User: The target is a YokE-like PH domain-containing protein from Staphylococcus.

Target sequence: MILDRINPDDLFPTEHIETSVLGIMPYQMKDMTKRFEAAYVATNERLILNVDMDGQFYYRNIQFSEIKGIKTIDNALEITFDYGVFTLEESDADKVKAMSEYLHSKI

Starting nanobody: QVQLQESGGGLVQPGGSLRLSCAASGSTVKDNQVGWYRQAPGKQREPVAISTPFFPPEYAEPVKGRFTISRDNAQNKVYLQMNSLKPEDTAVYYCWLVRRNRPRDSWGQGTQVTVSS

In silico complex, binder last:
């Protein structure tokens, strides 16, 4: 599984990938924080969050209207939703910047 | 093909409770992310509660402490217990499922919840 790639069959006919960023996502469990490999993939229609949760892969399809905040701090991209804050750390700085600029243009 | 059917909506007074149910077919709820979204008149659809297997549920801030998502894997159903209902909770509520390994959502047809005195 390549987290920052989407099978073309899973894109809508007029949909294409604009930018993506791979990193490590801290995830708060009941009594500890786990760290998963994850990617944000932005298309012209949506934001896709792909997470490798201990060998099980979970996707979340996010409408741009769900994004309540976007922060960048060095090599990290923090995105705030009503239901939580999900941050990619240890990411490529240029891709973090490109994703932040793209998402700001869409919200 | 995944199919989702909601039930349990209706009219309730402020402070009341409702339990929404979602029956799934064509995929299991056990292995997939499931949840509830809602859409009020004139607003965009917004997340309410999201359940990922083996992880704590996630809730939108306005419903934390009042709503509880749960699963019945044997009956292949998802529930939303809604307590202390407010007029602001009035919306069509949609059951939602994302199969693992595929970034495509499945949606129910919706069930209306109206909270009014």
């Amino acid at each position: 599984m390549i987290l920052d790639r989407i099978n073309p069959d899973d894109l809508f006919p007029t949909e294409h990938i604009e930018t993506s960023v791979l990193g490590i996502m801290p995830y708060q469990m009941k009594d500890m924080t786990k760290r998963f490999e994850a990617a944000y993939v932005a298309t012209n229609e949506r934001l896709i969050l792909n997470v490798d949760m201990d060998g099980q892969f979970y996707y979340r399809n996010i409408q741009f209207s769900e994004i309540k905040g976007i922060k960048t701090i060095d090599n990290a991209l923090e995105i705030t939703f009503d239901y939580g804050v999900f941050t990619l750390e240890e990411s490529d700085a240029d891709k973090v910047k490109a994703m932040s600029e793209y998402l700001h243009s869409k919200i | 093909q995944v199919q989702l059917q909601e039930s349990g909506g209706g009219l309730v007074q402020p402070g009341g409770s409702l339990r929404l149910s979602c029956a799934a077919s064509g995929s299991t709820v056990k292995d997939n992310q499931v949840g509830w979204y809602r859409q009020a008149p004139g607003k965009q659809r917004e997340p309410v509660a999201i359940s990922t297997p083996f992880f704590p549920p996630e809730y939108a801030e306005p419903v934390k402490g009042r709503f509880t998502i749960s699963r019945d894997n044997a009956q292949n159903k998802v529930y939303l217990q809604m307590n202390s209902l407010k007029p602001e909770d009035t919306a069509v509520y949609y059951c939602w499922l994302v199969r693992r390994n595929r970034p495509r959502d499945s949606w129910g047809q919706g069930t209306q919840v109206t909270v009014s005195s």

All structures and outcomes here are computed predictions, not assay measurements.

Does the binder mutation pair P53->A/R102->F weaken binding?

Expert: Yes, predicted binding is far weaker. In the starting binder, P53 in CDR2 rests against target Y58, and R102 in CDR3 forms a salt bridge with target D10. The candidate gives up both the proline ring and the positive charge, and has no reliable pose. The two effects cannot be separated, and the starting sequence remains the working design.

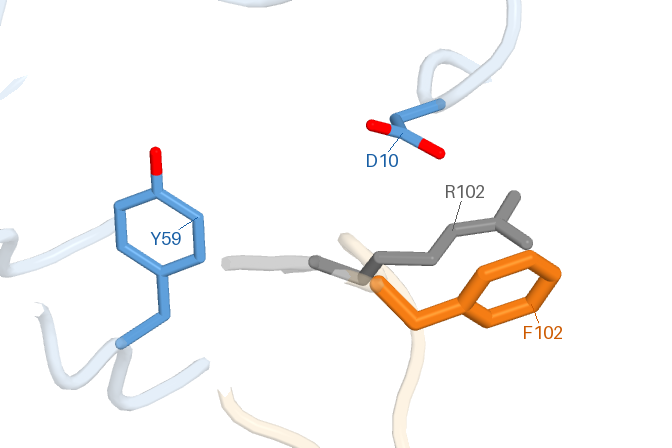
R102->F overlaid on the earlier pose, with the old side chain gray, the new one orange, and target D10 and Y59 blue. Here and below, any dashes link polar atoms that lie close in one sampled model; some don't hold up in repeat predictions, and the text doesn't count them.

User: Is P53->L alone a stronger or a weaker binder than the working design?

Expert: A much weaker one, by prediction. Proline's contact with target Y58 gives way to an uncertain placement of the binder. Leucine is also hydrophobic, so proline's compact shape or its restraint on the backbone may be what matters.

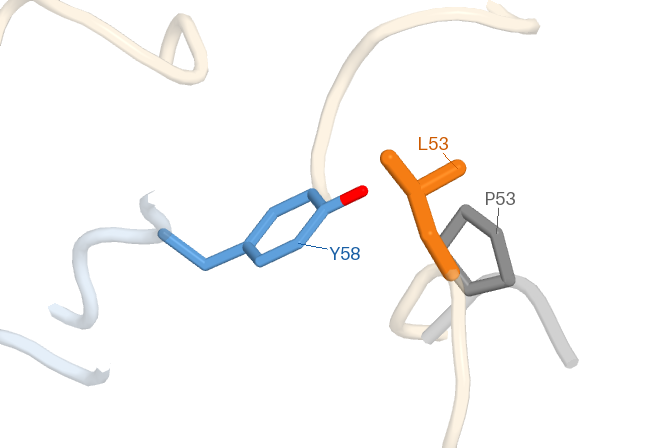
P53->L beside target Y58.

User: Would E58->D/V98->Y leave binding unaffected?

Expert: No, computed binding drops sharply. Binder E58 in CDR2 hydrogen-bonds to target Y27 and pairs with target R60, while V98 in CDR3 only grazes target Y59 and N61. Aspartate has less reach and tyrosine needs more room, but without a trustworthy pose neither can be singled out.

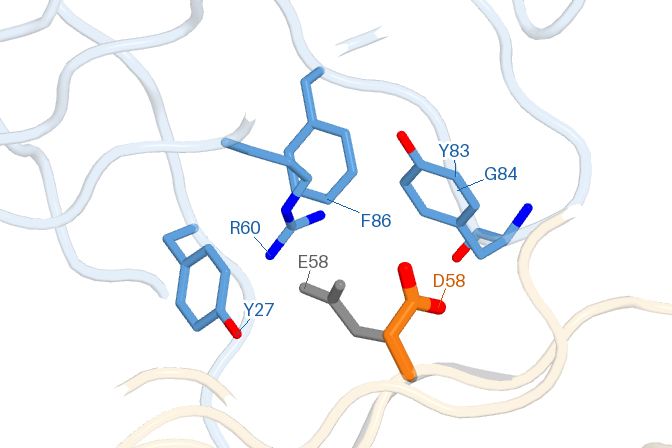
E58->D overlaid on the earlier pose, near target Y27, R60, Y83 and F86.

User: Which way does affinity move with E58->F/R104->D?

Expert: Steeply downward in the prediction, with no dependable pose. Phenylalanine cannot keep E58's salt bridge to target R60. Binder R104 in CDR3 lies against target D10, so an aspartate there could be repelled. Either mutation might be responsible.

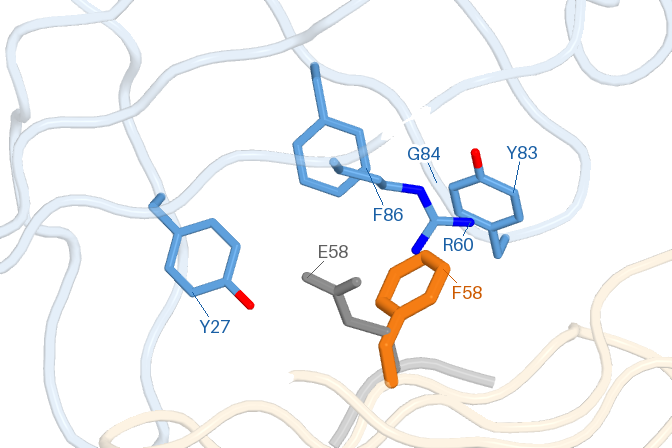
E58->F among target Y27, R60, Y83 and F86.

User: Does P103->E make a weaker binder?

Expert: Yes, it is predicted to be weaker. Binder P103 in CDR3 nestles against target I6, D10 and Y59, and its backbone hydrogen-bonds to target R46 and N61. The glutamate's contacts are uncertain, but a negative charge probably suits this partly greasy, partly acidic site poorly.

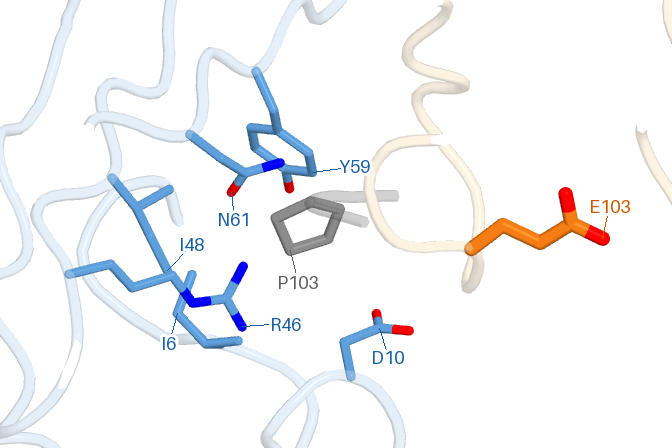
P103->E overlaid on the earlier pose, near target I6, D10, R46, Y59 and N61.

User: Which describes P53->V better, stronger or weaker?

Expert: Weaker, by a large computed margin. Valine replaces the ring that meets target Y58, and the binder cannot be placed reliably. Since valine and leucine each fare badly alone, the likely requirement is proline's geometry, beyond simple hydrophobicity.

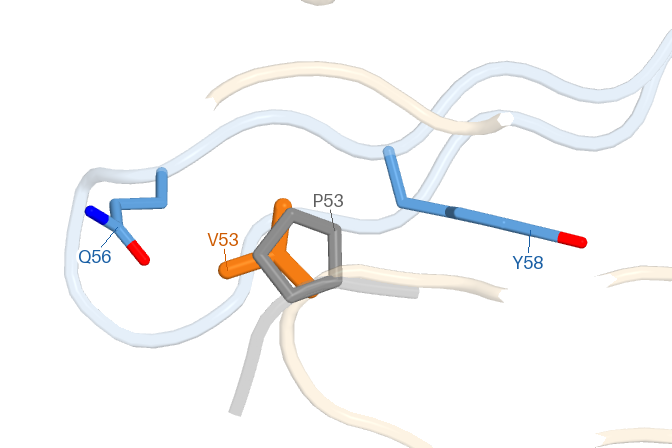
P53->V beside target Q56 and Y58.

User: Is it true that E58->L makes no difference to binding?

Expert: No, predicted binding rises greatly. The binder gives up its hydrogen bond to target Y27 and salt bridge with target R60, and leucine instead settles against target Y83 and F86. Covering these aromatic rings may be worth more than the polar pairing, since burying a charge means stripping away its water. E58->L enters the working design.

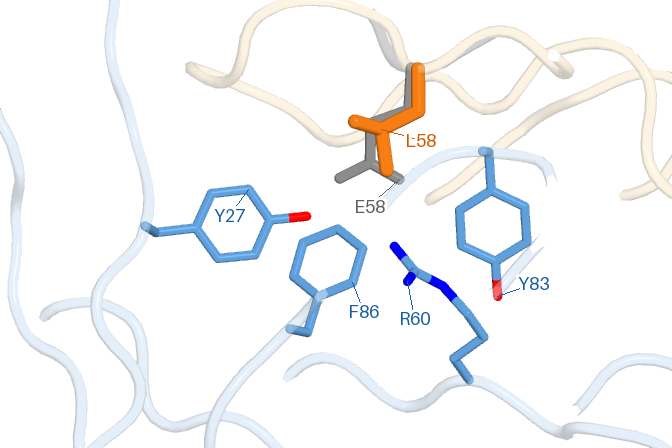
E58->L among target Y27, R60, Y83 and F86.

User: Where does V98->W take the affinity from there?

Expert: Far downward, as modelled. Binder V98 now sits against target Y59, whereas the tryptophan candidate finds no convincing pose. Its large ring probably crowds this spot, which would also fit the earlier candidate carrying tyrosine here.

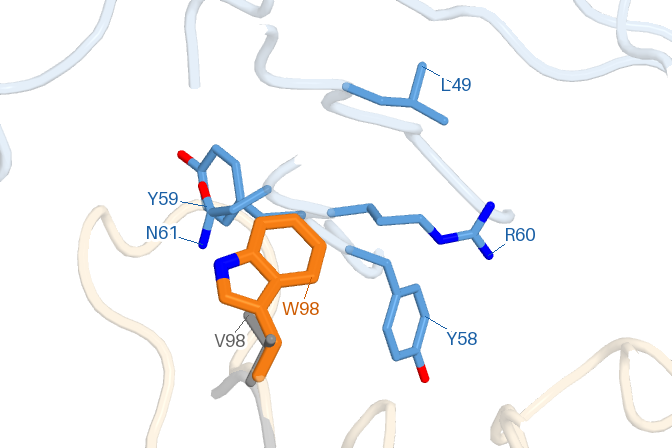
V98->W overlaid on the earlier pose, near target Y58, Y59, R60 and N61.

User: Can you tell me whether P103->D weakens binding?

Expert: Yes, the expected loss is large. Proline's packing with target I6, D10 and Y59 has no reliably modelled replacement. As with glutamate, placing an acid beside target D10 is a plausible cause.

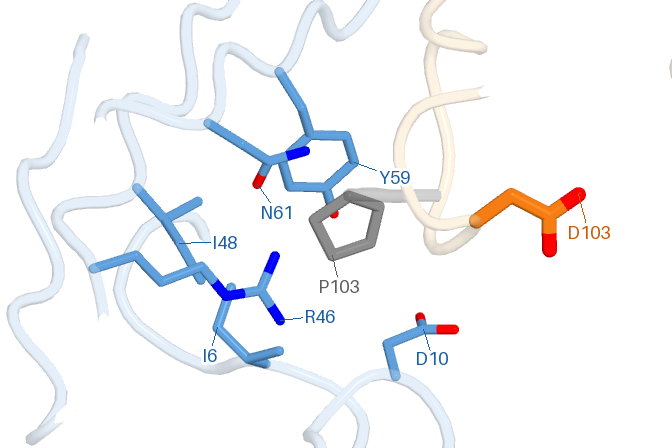
P103->D overlaid on the earlier pose, near target I6, D10, R46, Y59 and N61.

User: Does L58->V bind more strongly or more weakly than the working design?

Expert: Far more weakly, in the prediction. Binder L58 reaches both target Y83 and F86, while the shorter valine reaches only Y83. This suggests that the side chain needs enough length to span both rings.

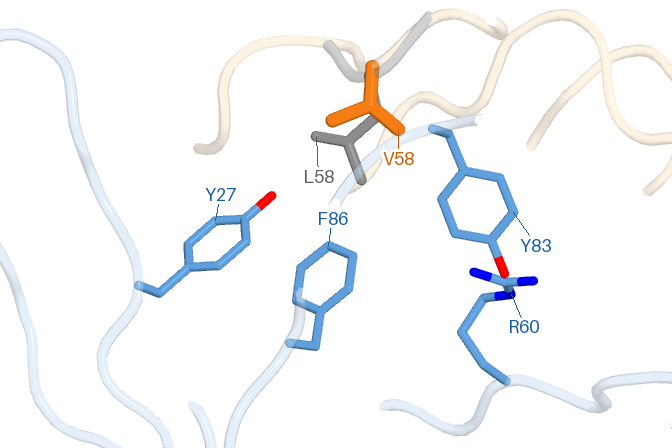
L58->V near target Y27, R60, Y83 and F86.

User: Would binding stay the same with V98->Q/R100->A?

Expert: No, it is predicted to rise. Where binder V98 meets target Y59, glutamine extends along target Y59, R60 and N61 and hydrogen-bonds to the N61 backbone. Nearby in CDR3, alanine loses R100's hydrogen bond to target Q56 but still touches target Y58.

Elsewhere, binder Y37 gains a hydrogen bond and packing with target E66, and binder Q44 packs against target S65. Binder P47, T52 and P56 lose their packing with target E66, Y58 and M29, respectively. A slender amide seems suited to the target's strand, though neither mutation is tested alone. Both join the working design.

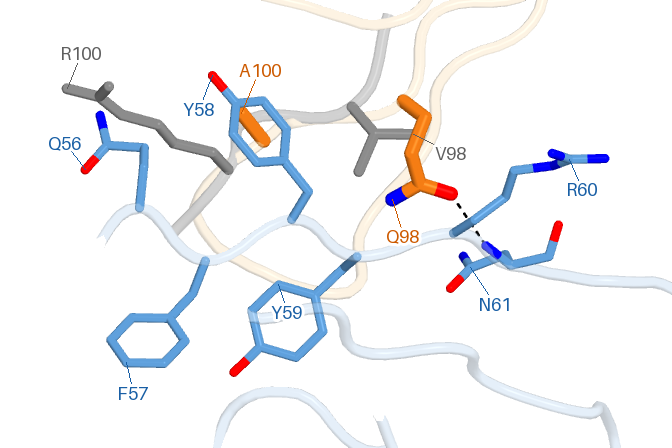
V98->Q/R100->A along target Q56 through N61.

User: In which direction does Q98->D/D105->E shift affinity?

Expert: Sharply down, by prediction. Binder Q98 and D105, both in CDR3, each touch and hydrogen-bond to target N61. Adding a charge and changing both side-chain lengths may upset that arrangement, but the pose is too uncertain to tell.

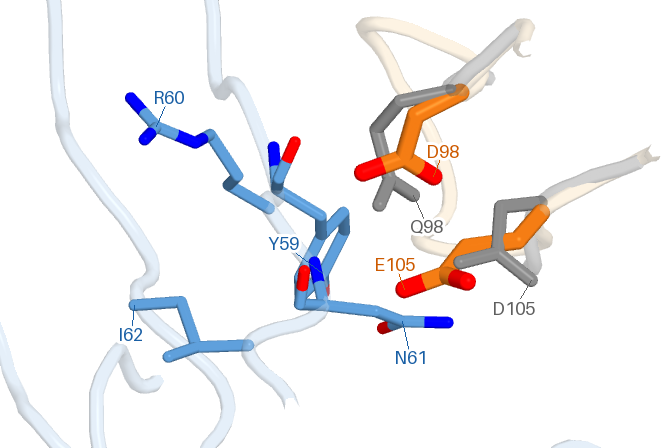
Q98->D/D105->E overlaid on the earlier pose, near target Y59, R60, N61 and I62.

User: Is the binder weaker with I50->Y?

Expert: Yes, its computed binding is far weaker. Binder I50 in CDR2 leans on target Y83. Tyrosine keeps that contact, reaches target R60 and hydrogen-bonds to target E66, but binder W96 loses target R60 and binder A100 loses target Y58. The larger ring may make its contacts at the expense of others.

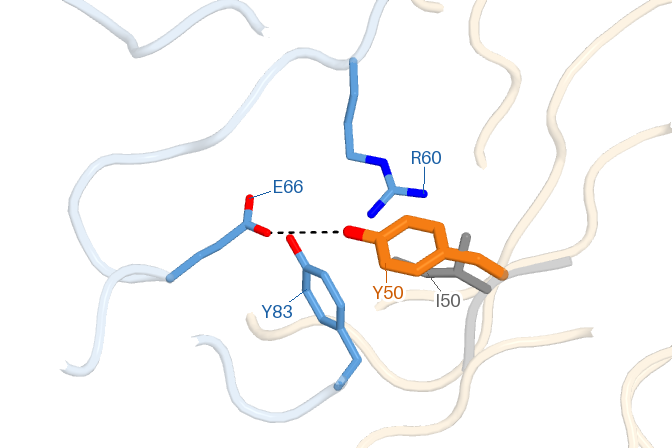
I50->Y among target R60, E66 and Y83.

User: And is L58->Q the stronger or the weaker binder?

Expert: The weaker one, as predicted. Glutamine touches target Y83 and F86 just as leucine does. Binder T52 gains a hydrogen bond to target R60, while binder F54 and A100 lose contact with target Y58. Reach alone seems insufficient, and the aromatic patch probably prefers a nonpolar partner.

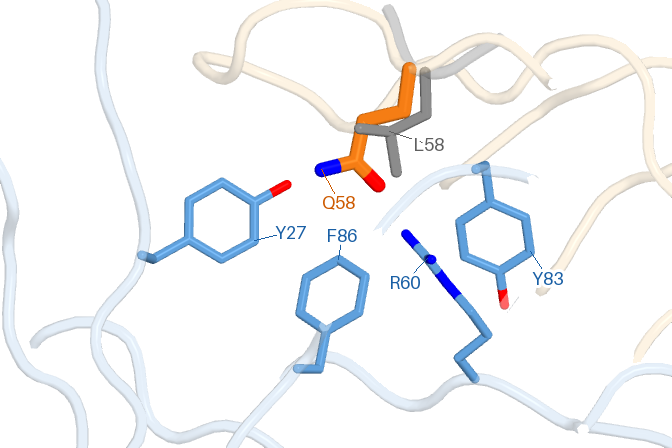
L58->Q near target Y27, R60, Y83 and F86.

User: Is binding indifferent to F54->W/D105->H?

Expert: No, modelled binding falls. In CDR2, tryptophan keeps F54's contact with target Y58 and adds target M53, and binder P47 regains target E66. Histidine still touches target N61 but lacks D105's hydrogen bond to it. That loss may outweigh the added packing, although the pair leaves the cause open.

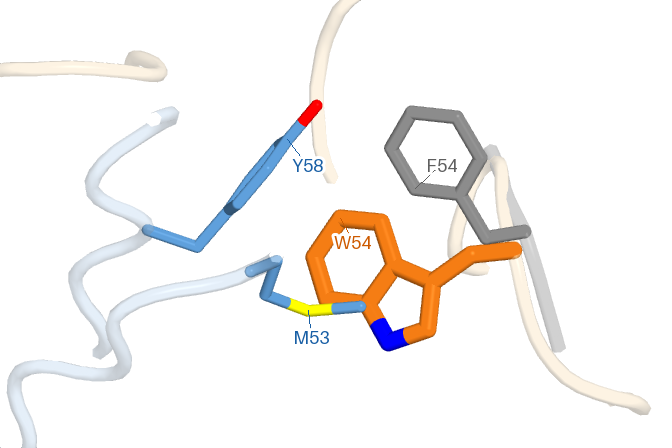
F54->W beside target M53 and Y58.

User: Which way does affinity go with R104->D by itself?

Expert: Strongly downward, according to the prediction. In the working design, R104 forms a salt bridge with target D10 and hydrogen-bonds to the backbone of target D9. With the charge reversed, no credible pose emerges, probably because these acids repel the aspartate.

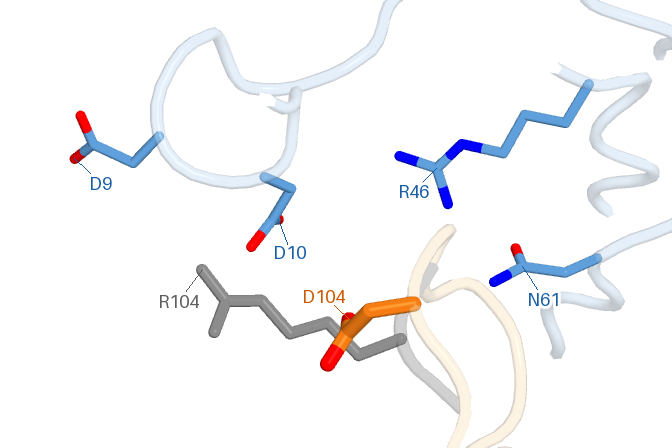
R104->D overlaid on the earlier pose, near target D9, D10, R46 and N61.

User: Would N101->M/P103->Y weaken the binder?

Expert: Yes, weaker binding is expected. Binder position 101 in CDR3 only brushes the target before and after. Tyrosine retains P103's contacts, which now include target I48, and adds packing with target N50 and F57 and hydrogen bonds to target N50 and Y59.

Binder Q33 and T52 gain target Y58 and binder P47 gains target E66, while binder Y37 loses target E66 and binder Q44 loses its packing with target S65. These contacts do not readily explain the decline.

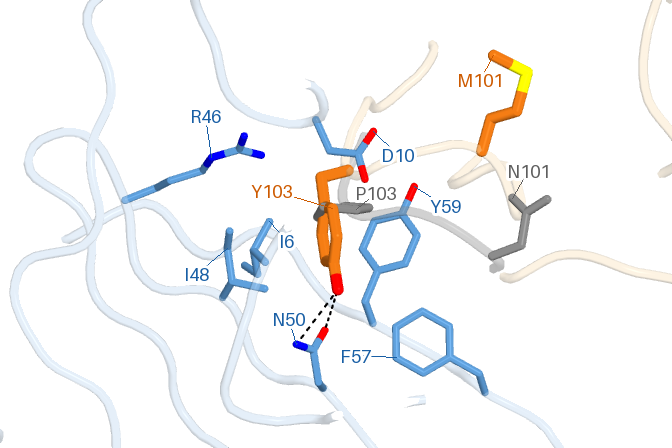
N101->M/P103->Y near target I6, D10, I48, N50, F57 and Y59.

User: Is P103->V stronger or weaker than the working design?

Expert: Stronger, in the prediction. Valine keeps proline's packing with target I6, D10 and Y59 and the backbone hydrogen bond to target N61, but loses target I48 and R46. In CDR1, binder D31 gains a backbone hydrogen bond to target Y58, and binder Q33 packs against the same residue. Binder P47 takes over from binder Y37 at target E66, and binder Q44 loses its packing with target S65. A small nonpolar residue with a freer backbone may let the binder seat more favorably. The mutation is carried forward.

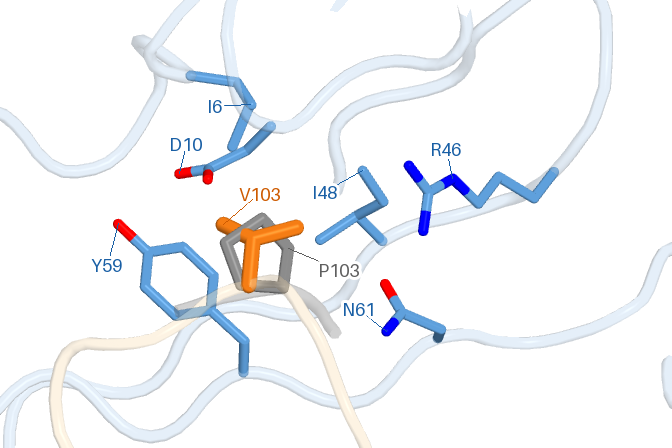
P103->V among target I6, D10, R46, I48, Y59 and N61.

User: Which design is best overall, and what does this target want from a binder?

Expert: The best carries E58->L/V98->Q/R100->A/P103->V. It is predicted to bind far better than the start, with a confidently modelled interface.

Final sequence: QVQLQESGGGLVQPGGSLRLSCAASGSTVKDNQVGWYRQAPGKQREPVAISTPFFPPLYAEPVKGRFTISRDNAQNKVYLQMNSLKPEDTAVYYCWLQRANRVRDSWGQGTQVTVSS

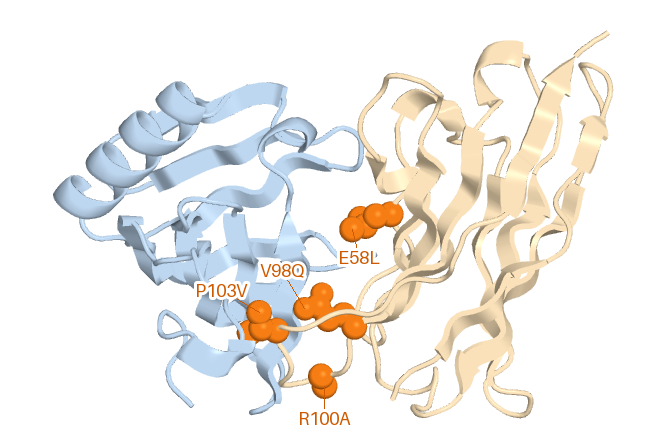
The final complex, with the target pale blue, the binder pale orange, and side chains that differ from the start as orange spheres.

The predictions favor a nonpolar CDR2 face. Binder L58 spans target Y83 and F86, binder I50 meets target R60 and Y83, and binder P53 and F54 rest on target Y58. Binder F55, never varied, covers target Y27, M29, F36 and M53.

In CDR3, they favor hydrogen-bonding partners along the target's strand, with binder N101, Q98 and D105 finally bonding to target F57, Y59 and N61, respectively. The support for Q98 comes only together with A100. Binder position 103 does best with a small nonpolar side chain. Arginine is preferred to aspartate at binder position 104, although its salt bridge is not among the final contacts.

The predictions argue against replacing binder P53, putting a shorter or polar residue at 58, large aromatics at 50 or 98, and acids at 103 or 104, near target D10. They appear to reward fit and compatible chemistry more than extra contacts.